Fitting a minibinder to a DUF3081 family protein

A phenylalanine projects from a loop of the target, a DUF3081 family protein from Gammaproteobacteria, and meets two helices of a 92-residue minibinder.

Target sequence: MENELNIHQALKVFHKIVKAGEKHGDGHTLLGVTALSDFDGYTIILQDNNVSLTIHFHNKYQIESTNKLAENDFFDKLKKIEQLK

Starting binder: SNFEGYEGEEAGLSEDEKVHNNLLEIQIQLLLLKERVHEARSDEERAIYRRTWRRLYRMAEEQRRRAKTSGLRAYAERIFDDLDEIKRLLDQ

This is the structural model for those sequences.
């Protein structure tokens, strides 16, 4: 497989962060990853200090990161969160 | 430092997988909306949340029409149960 984002997995991770994470303002944080959304109902965001993953309705996404190493570390955190019970 | 960005779209999704992802995203948005409605302090905030509620309702209707399996239809019906609950909270 290429370095394609698995949107379904990212959505499951988002869901776990919202349900199990600590709430701070409009965001929830679990294991260093913050889940945010805007008020329009189309957009969710997963981020840490160095990486922002935006997921749009219709299975589209955008990633912003400081570098590839930070991006890899971010996705390792998402995988760890996905594996939580 | 330098910020790098790129966009993408997940390739190779069947129609059922697209509907499933869309329902999951709607479910997530409803969970967040419910939390915001519980915390609302003003009519202005509630009006914003009613607009979001109406948008999510319309999105859910579209996915229900596209849902071809009994599993996806059942999921869509649970989404409408969540929508109804939030409507009751907004109307308090």
């Amino acid at each position: 497989m290429e370095n394609e984002l698995n949107i379904h997995q990212a959505l499951k991770v988002f869901h776990k962060i919202v349900k199990a994470g600590e709430k701070h303002g409009d965001g929830h944080t679990l294991l260093g990853v913050t889940a945010l959304s805007d008020f329009d109902g189309y957009t969710i965001i997963l981020q840490d200090n160095n990486v922002s993953l935006t997921i749009h309705f219709h299975n589209k996404y955008q990633i912003e990161s400081t570098n590839k190493l930070a991006e890899n570390d971010f996705f390792d955190k998402l995988k760890k969160i996905e594996q939580l019970k | 430092s330098n910020f790098e960005g790129y966009e993408g779209e997940e390739a190779g999704l069947s129609e059922d997988e697209k509907v499933h992802n869309n329902l999951l995203e709607i479910q997530i948005q409803l969970l967040l909306l419910k939390e915001r409605v519980h915390e609302a302090r003003s009519d202005e905030e509630r009006a914003i949340y009613r607009r979001t509620w109406r948008r999510l309702y319309r999105m859910a209707e579209e996915q229900r029409r596209r849902a071809k399996t009994s599993g996806l239809r059942a999921y869509a019906e649970r989404i409408f149960d969540d929508l109804d609950e939030i409507k009751r909270l907004l109307d308090q």

That phenylalanine is target F57. The binder's first helix also lies along target L11, F14 and V18, its second helix covers the target loop from F39 to Y42, and a short strand pairs with target Y61 to S65. All structures and binding changes here are computed predictions, not measurements. Each variant edits the parent, meaning the best binder so far.

The first edit, F3P, replaces a loop phenylalanine resting on target E64, S65 and T66. Predicted affinity shows no real departure from the parent, which stays. Proline only grazes target S65 and T66, suggesting that the aromatic ring contributes little here.

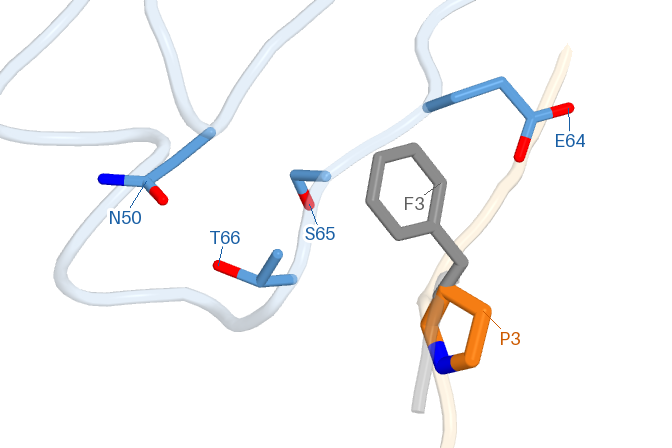
F3P near target E64, S65 and T66, with the old side chain gray, the new one orange and target residues blue. Only one of the repeated predictions is pictured each time, with dashes for its possible hydrogen bonds; the text counts only contacts that most of the models share.

N22D changes a first-helix asparagine that lies against target F57. The edit is predicted to make the binder hold the target better, and it is carried forward. Aspartate keeps that contact and adds target H58, hydrogen bonding to both its backbone and its side chain. A carboxylate is a strong hydrogen-bond acceptor, which probably suits the donors on this loop.

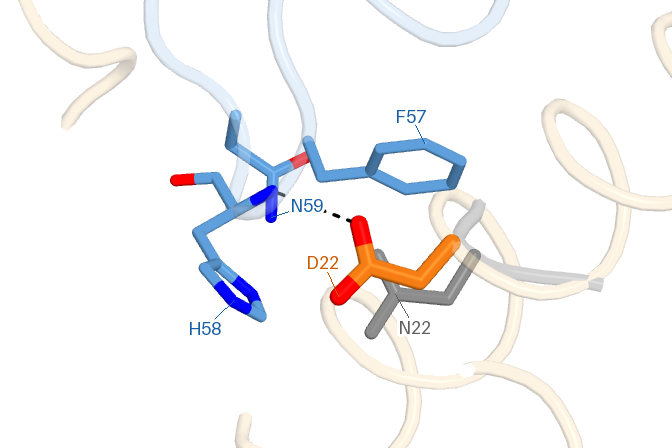
N22D beside target F57, H58 and N59.

F3R and D22I alter the phenylalanine on target S65 and T66 and the aspartate bonded to target H58. According to the prediction, the pair makes the binder worse at holding the target, so it is dropped. Arginine reaches the backbone of target N50, while isoleucine keeps only target F57. A hydrocarbon side chain cannot hydrogen bond to the loop, a plausible cost, though the arginine may share the blame.

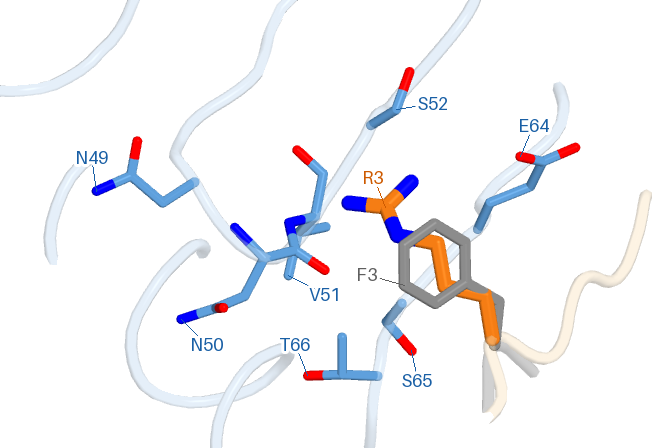
F3R near target N50, S65 and T66.

L24F changes a first-helix leucine touching target L11, and R55N a second-helix arginine touching target Y42. This variant is a keeper, with better predicted binding, and becomes the parent. The new ring spreads over target H8, L11, K12 and H15, while asparagine keeps Y42 and bonds to the backbone of target D40. Broader coverage of the helix and the added bond could each help.

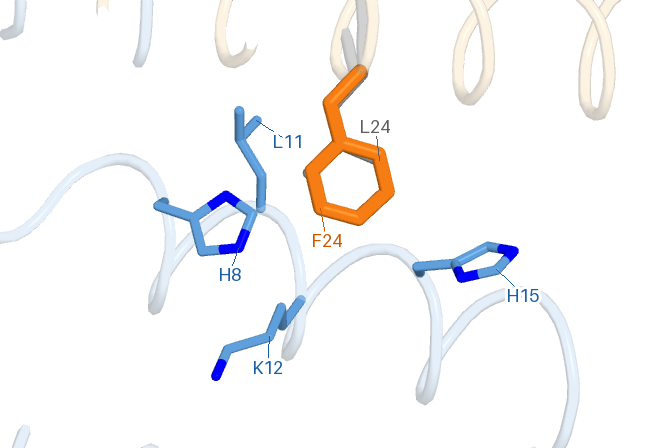
L24F against target H8, L11, K12 and H15.

F24L removes that ring from the target helix, while E25V replaces a neighbouring glutamate lying against target L11 and F57. Computed affinity stays level, and the parent stands. Leucine retreats to target L11, and valine keeps both of glutamate's partners. A nonpolar residue at binder position 25 may offset the lost ring, or the ring may matter less than its contacts suggest.

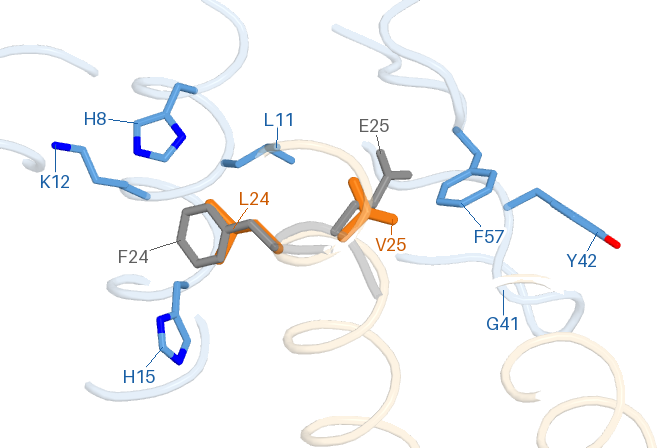
E25V and F24L near target H8, L11, H15 and F57.

Further along the first helix, L32H changes a leucine seated on target F14 and V18, and E39W a glutamate salt-bridged to target K23. Together they make the modelled binder bind far worse and are discarded. Histidine bonds to target S37 but leaves F14, and tryptophan finds no lasting partner. Both polarity on a hydrophobic patch and the broken charge pair are likely costs.

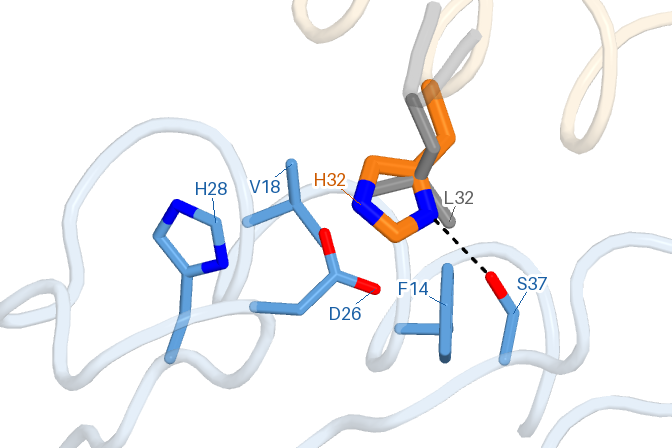
L32H among target F14, V18 and S37.

D22N changes the aspartate now bonded to target H58 and N59, and Q63M a second-helix glutamine on target F57. The prediction leaves the binder no better or worse at holding the target, so neither is kept. Asparagine still bonds to target N59 and the H58 backbone, and methionine stays on F57. In this setting a neutral acceptor may suffice, unless methionine is masking a loss.

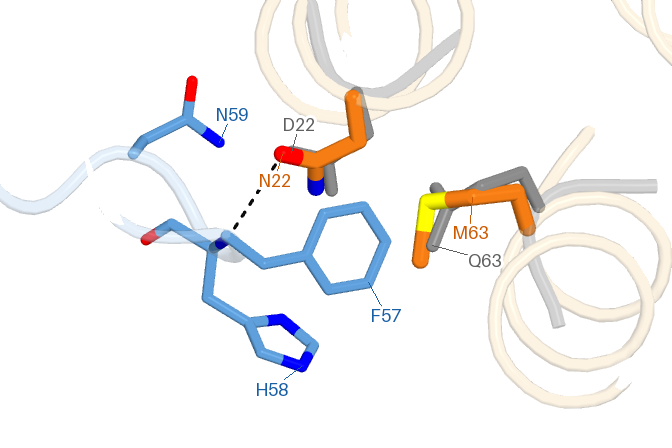
D22N and Q63M around target F57, H58 and N59.

F24Q replaces the ring spanning target H8 to H15, and L31W a first-helix leucine on target V18 and K19. This variant is dropped, as it is expected to bind worse. Glutamine bonds to target H8 and touches L11, while tryptophan shifts to H15. Both edits give up contacts along the target helix, so a poorer fit there is the likely cause.

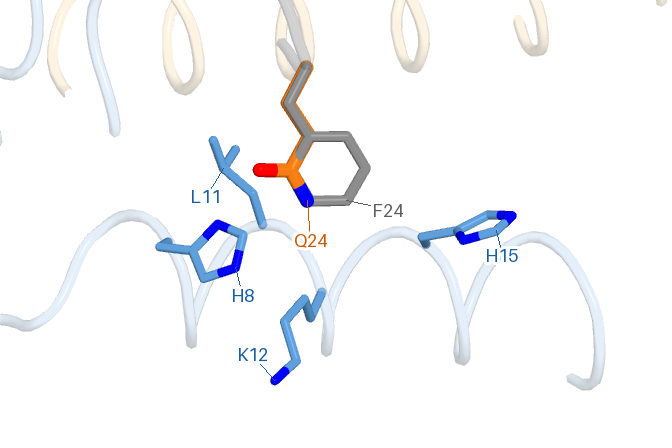
F24Q against target H8, L11, K12 and H15.

E4A changes a strand glutamate whose backbone bonds to that of target S65. Predicted affinity is essentially that of the parent, which remains. Alanine makes no persistent contact, suggesting that this end of the strand pairing can loosen at little cost.

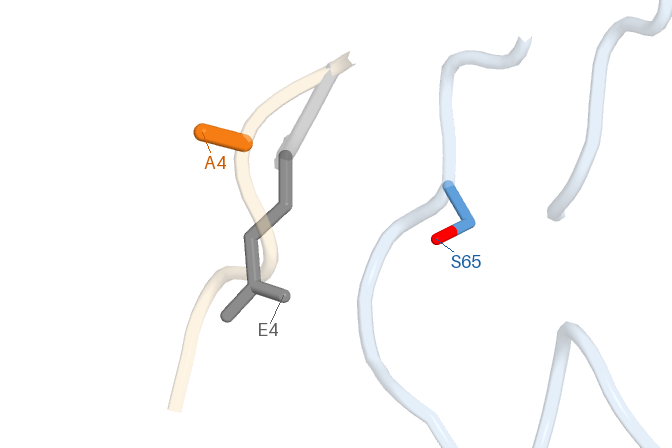
E4A beside target S65.

L13Q alters a loop leucine on target N59, and R36H a first-helix arginine that bonds to target S37 and leans on F39. The edits weaken predicted binding and are set aside. Glutamine only brushes target N59, and histidine scarcely meets target D26 and F39. Histidine may be too short for this gap, although the lost leucine packing could also matter.

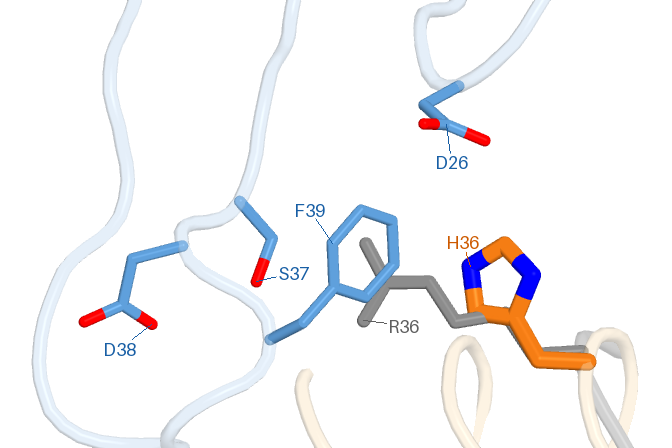
R36H near target D26, S37, D38 and F39.

E7G removes a strand side chain lying on target Q62, while L32N replaces the leucine on target F14 and V18. According to the prediction, the binder becomes far worse at holding the target, and the parent stays. Both new residues make only glancing contacts, and backbone bonds to target I63 and S65 disappear. Flexible glycine may loosen the strand, while asparagine is a poor match for hydrophobic neighbours. This is another large loss involving binder L32, again with a second edit present.

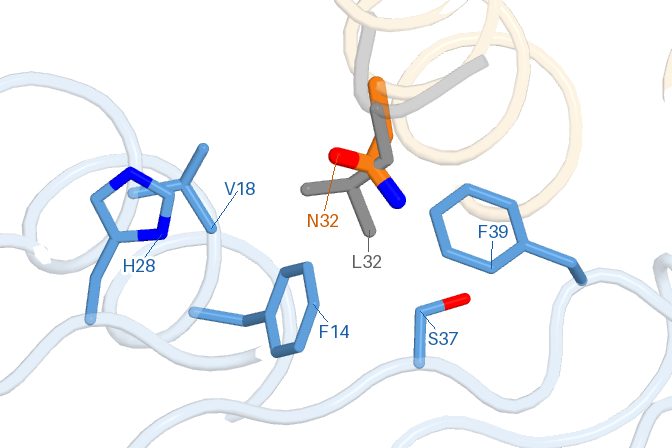
L32N among target F14, V18, S37 and F39.

E9G changes a strand glutamate on target K60, and E10M a loop glutamate that lies along target L5 to I7 and bonds to the I7 backbone. The variant brings no predicted gain or loss and is not kept. Both replacements merely skim the region around target N59, so the two glutamates appear dispensable.

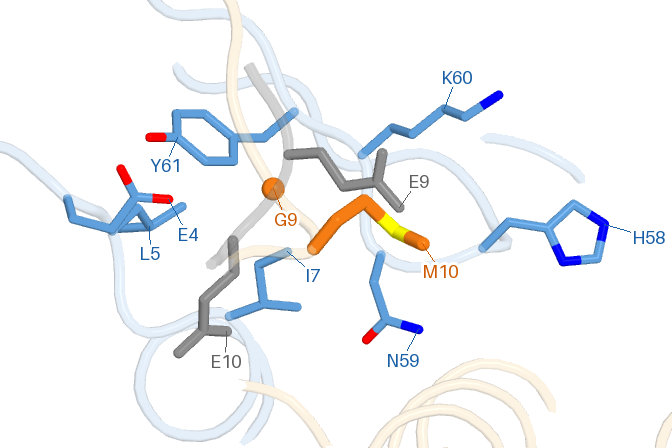
E10M and E9G near target I7, N59, K60 and Y61.

E10F changes the same glutamate beside target I7, and E62M a second-helix glutamate bonded to target H58. Modelled affinity matches that of the parent, which is retained. Phenylalanine touches target M1, E2, N6, I7, N59 and Y61, but methionine hardly reaches H58, and binder N21 lets go of target H8. Gains and losses may cancel, or contacts with a chain end may simply be worth little.

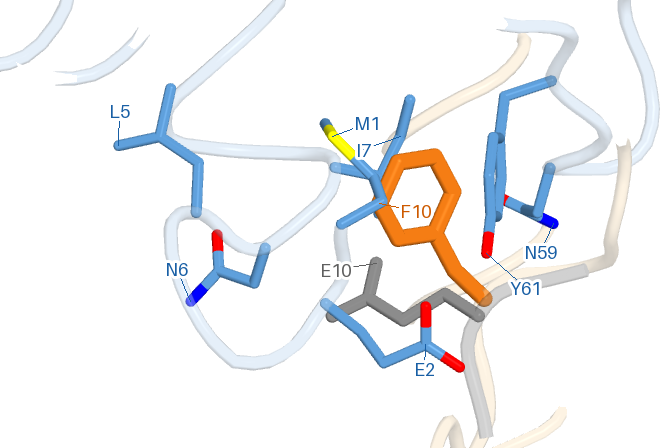
E10F near target M1, E2, I7, N59 and Y61.

E9S shortens the glutamate on target K60, and E35N a first-helix glutamate that only just reaches target H28. With these edits the binder is predicted to bind no differently, so the parent continues. Serine stays on target K60 and asparagine has no stable partner, consistent with neither charge being essential.

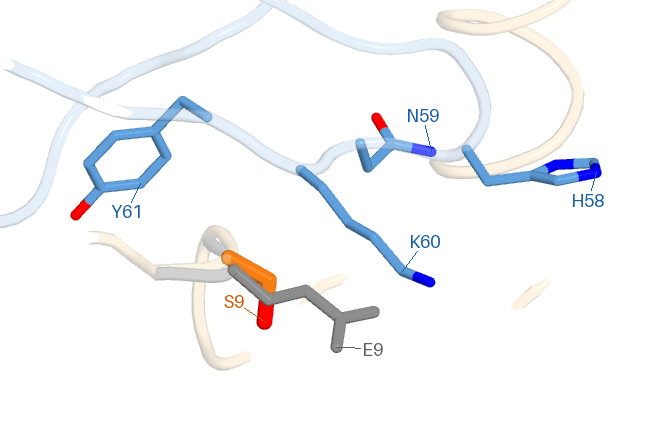
E9S beside target H58, N59, K60 and Y61.

E9G again removes the side chain on target K60, now alongside N55R, which changes the asparagine contacting target D40 and Y42. The computed hold on the target is no better or worse, and neither edit is adopted. Glycine makes only faint contacts, and arginine also bonds to the backbone of target D40. This hints that L24F mattered more than R55N earlier, though neither is tested alone.

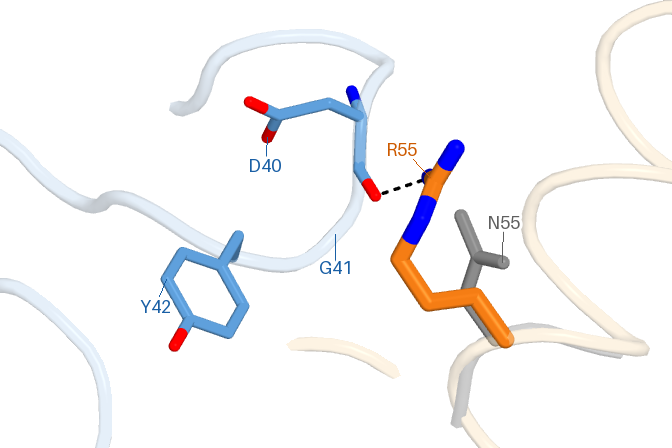
N55R beside target D40, G41 and Y42.

E10Q changes the glutamate bonded to the backbone of target I7, and E25F the glutamate between target L11 and F57. This variant is a keeper, predicted to bind better, and becomes the parent. Glutamine preserves the backbone bond. Phenylalanine keeps both old partners and extends to target Y42, T43, I44, I55 and H56. Filling this largely hydrophobic pocket with a ring in place of a charge is the likeliest explanation, but a contribution from glutamine cannot be excluded.

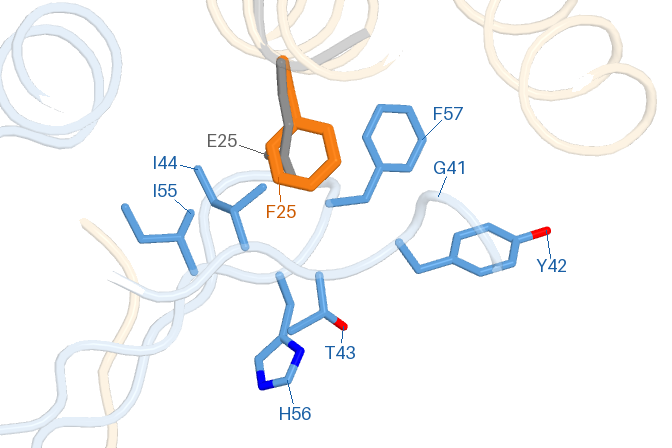
E25F among target Y42, T43, I44, I55, H56 and F57.

E7D shortens the strand glutamate on target Q62, and S14T changes a loop serine with no regular target contact. Predicted affinity does not depart from the parent, which stays. Aspartate hydrogen bonds to target Q62 and threonine remains unengaged, so these conservative changes seem to disturb little.

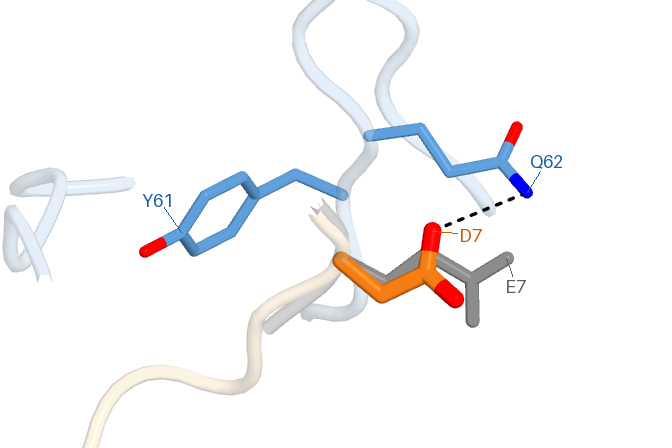
E7D beside target Y61 and Q62.

Q10L replaces the glutamine bonded to target I7, and I28Y a first-helix isoleucine nestled among target L11, F14 and H15. The pair is expected to make the binder bind worse and is rejected. Leucine lies on target I7 and N59. Tyrosine loses target F14, while binder F25 and L31 lose target I44 and V18, respectively. Since binder position 10 has tolerated other nonpolar residues, the bulky tyrosine is the stronger suspect.

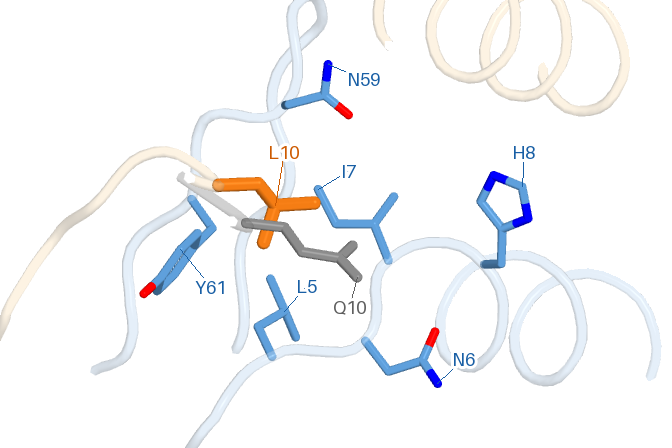
Q10L near target N6, I7 and N59.

E9R reverses the charge beside target K60, and R36K changes the arginine that rests on target F39 and bonds to the S37 and D38 backbone. According to the prediction, the binder holds the target about as well as before, and the parent is unchanged. The new arginine bonds to the backbone of target H58, perhaps offsetting repulsion from K60. Lysine keeps target F39 without the bonds, suggesting that reach or positive charge matters more there.

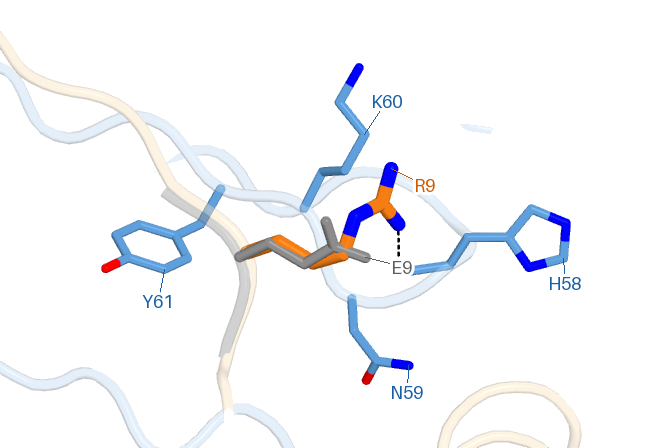
E9R beside target H58, N59, K60 and Y61.

The best design overall carries E10Q, N22D, L24F, E25F and R55N. It is predicted to bind far better than the start, with a confidently modelled interface.

Final binder: SNFEGYEGEQAGLSEDEKVHNDLFFIQIQLLLLKERVHEARSDEERAIYRRTWRNLYRMAEEQRRRAKTSGLRAYAERIFDDLDEIKRLLDQ

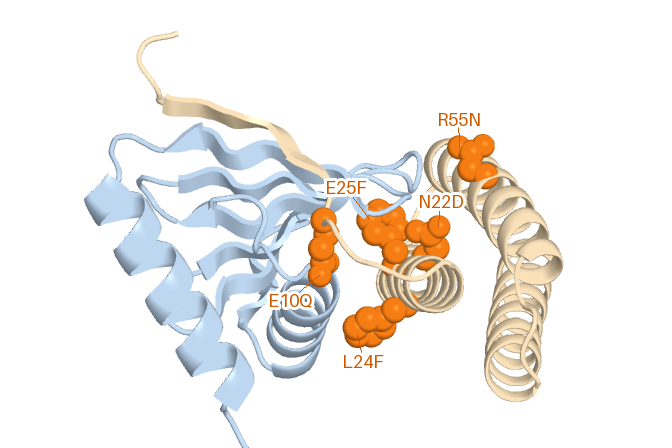
The final complex, with the target pale blue, the binder pale orange and side chains that differ from the start shown as orange spheres.

The predictions favor a hydrophobic face on the binder's first helix. It has phenylalanine at 25 in the pocket beside target F57, phenylalanine at 24 across the target helix, and aliphatic I28, L31 and L32 along target L11 to K19. Beside this face, they favor a small hydrogen-bond acceptor at binder position 22 for target H58 and N59, with aspartate the only gain shown by a single edit.

Around that core, the favored binder keeps a long basic residue at 36 against target F39, leucine at 13 on target N59, glutamate at 39 opposite target K23, and its strand paired with the target's. Binder positions 4, 9, 10 and 55 appear forgiving. With the caution that the evidence comes from paired edits, the predictions argue against polar residues at binder position 32 above all, and against bulky rings at 28, 31 or 39, a nonpolar residue at 22, and glycine at 7.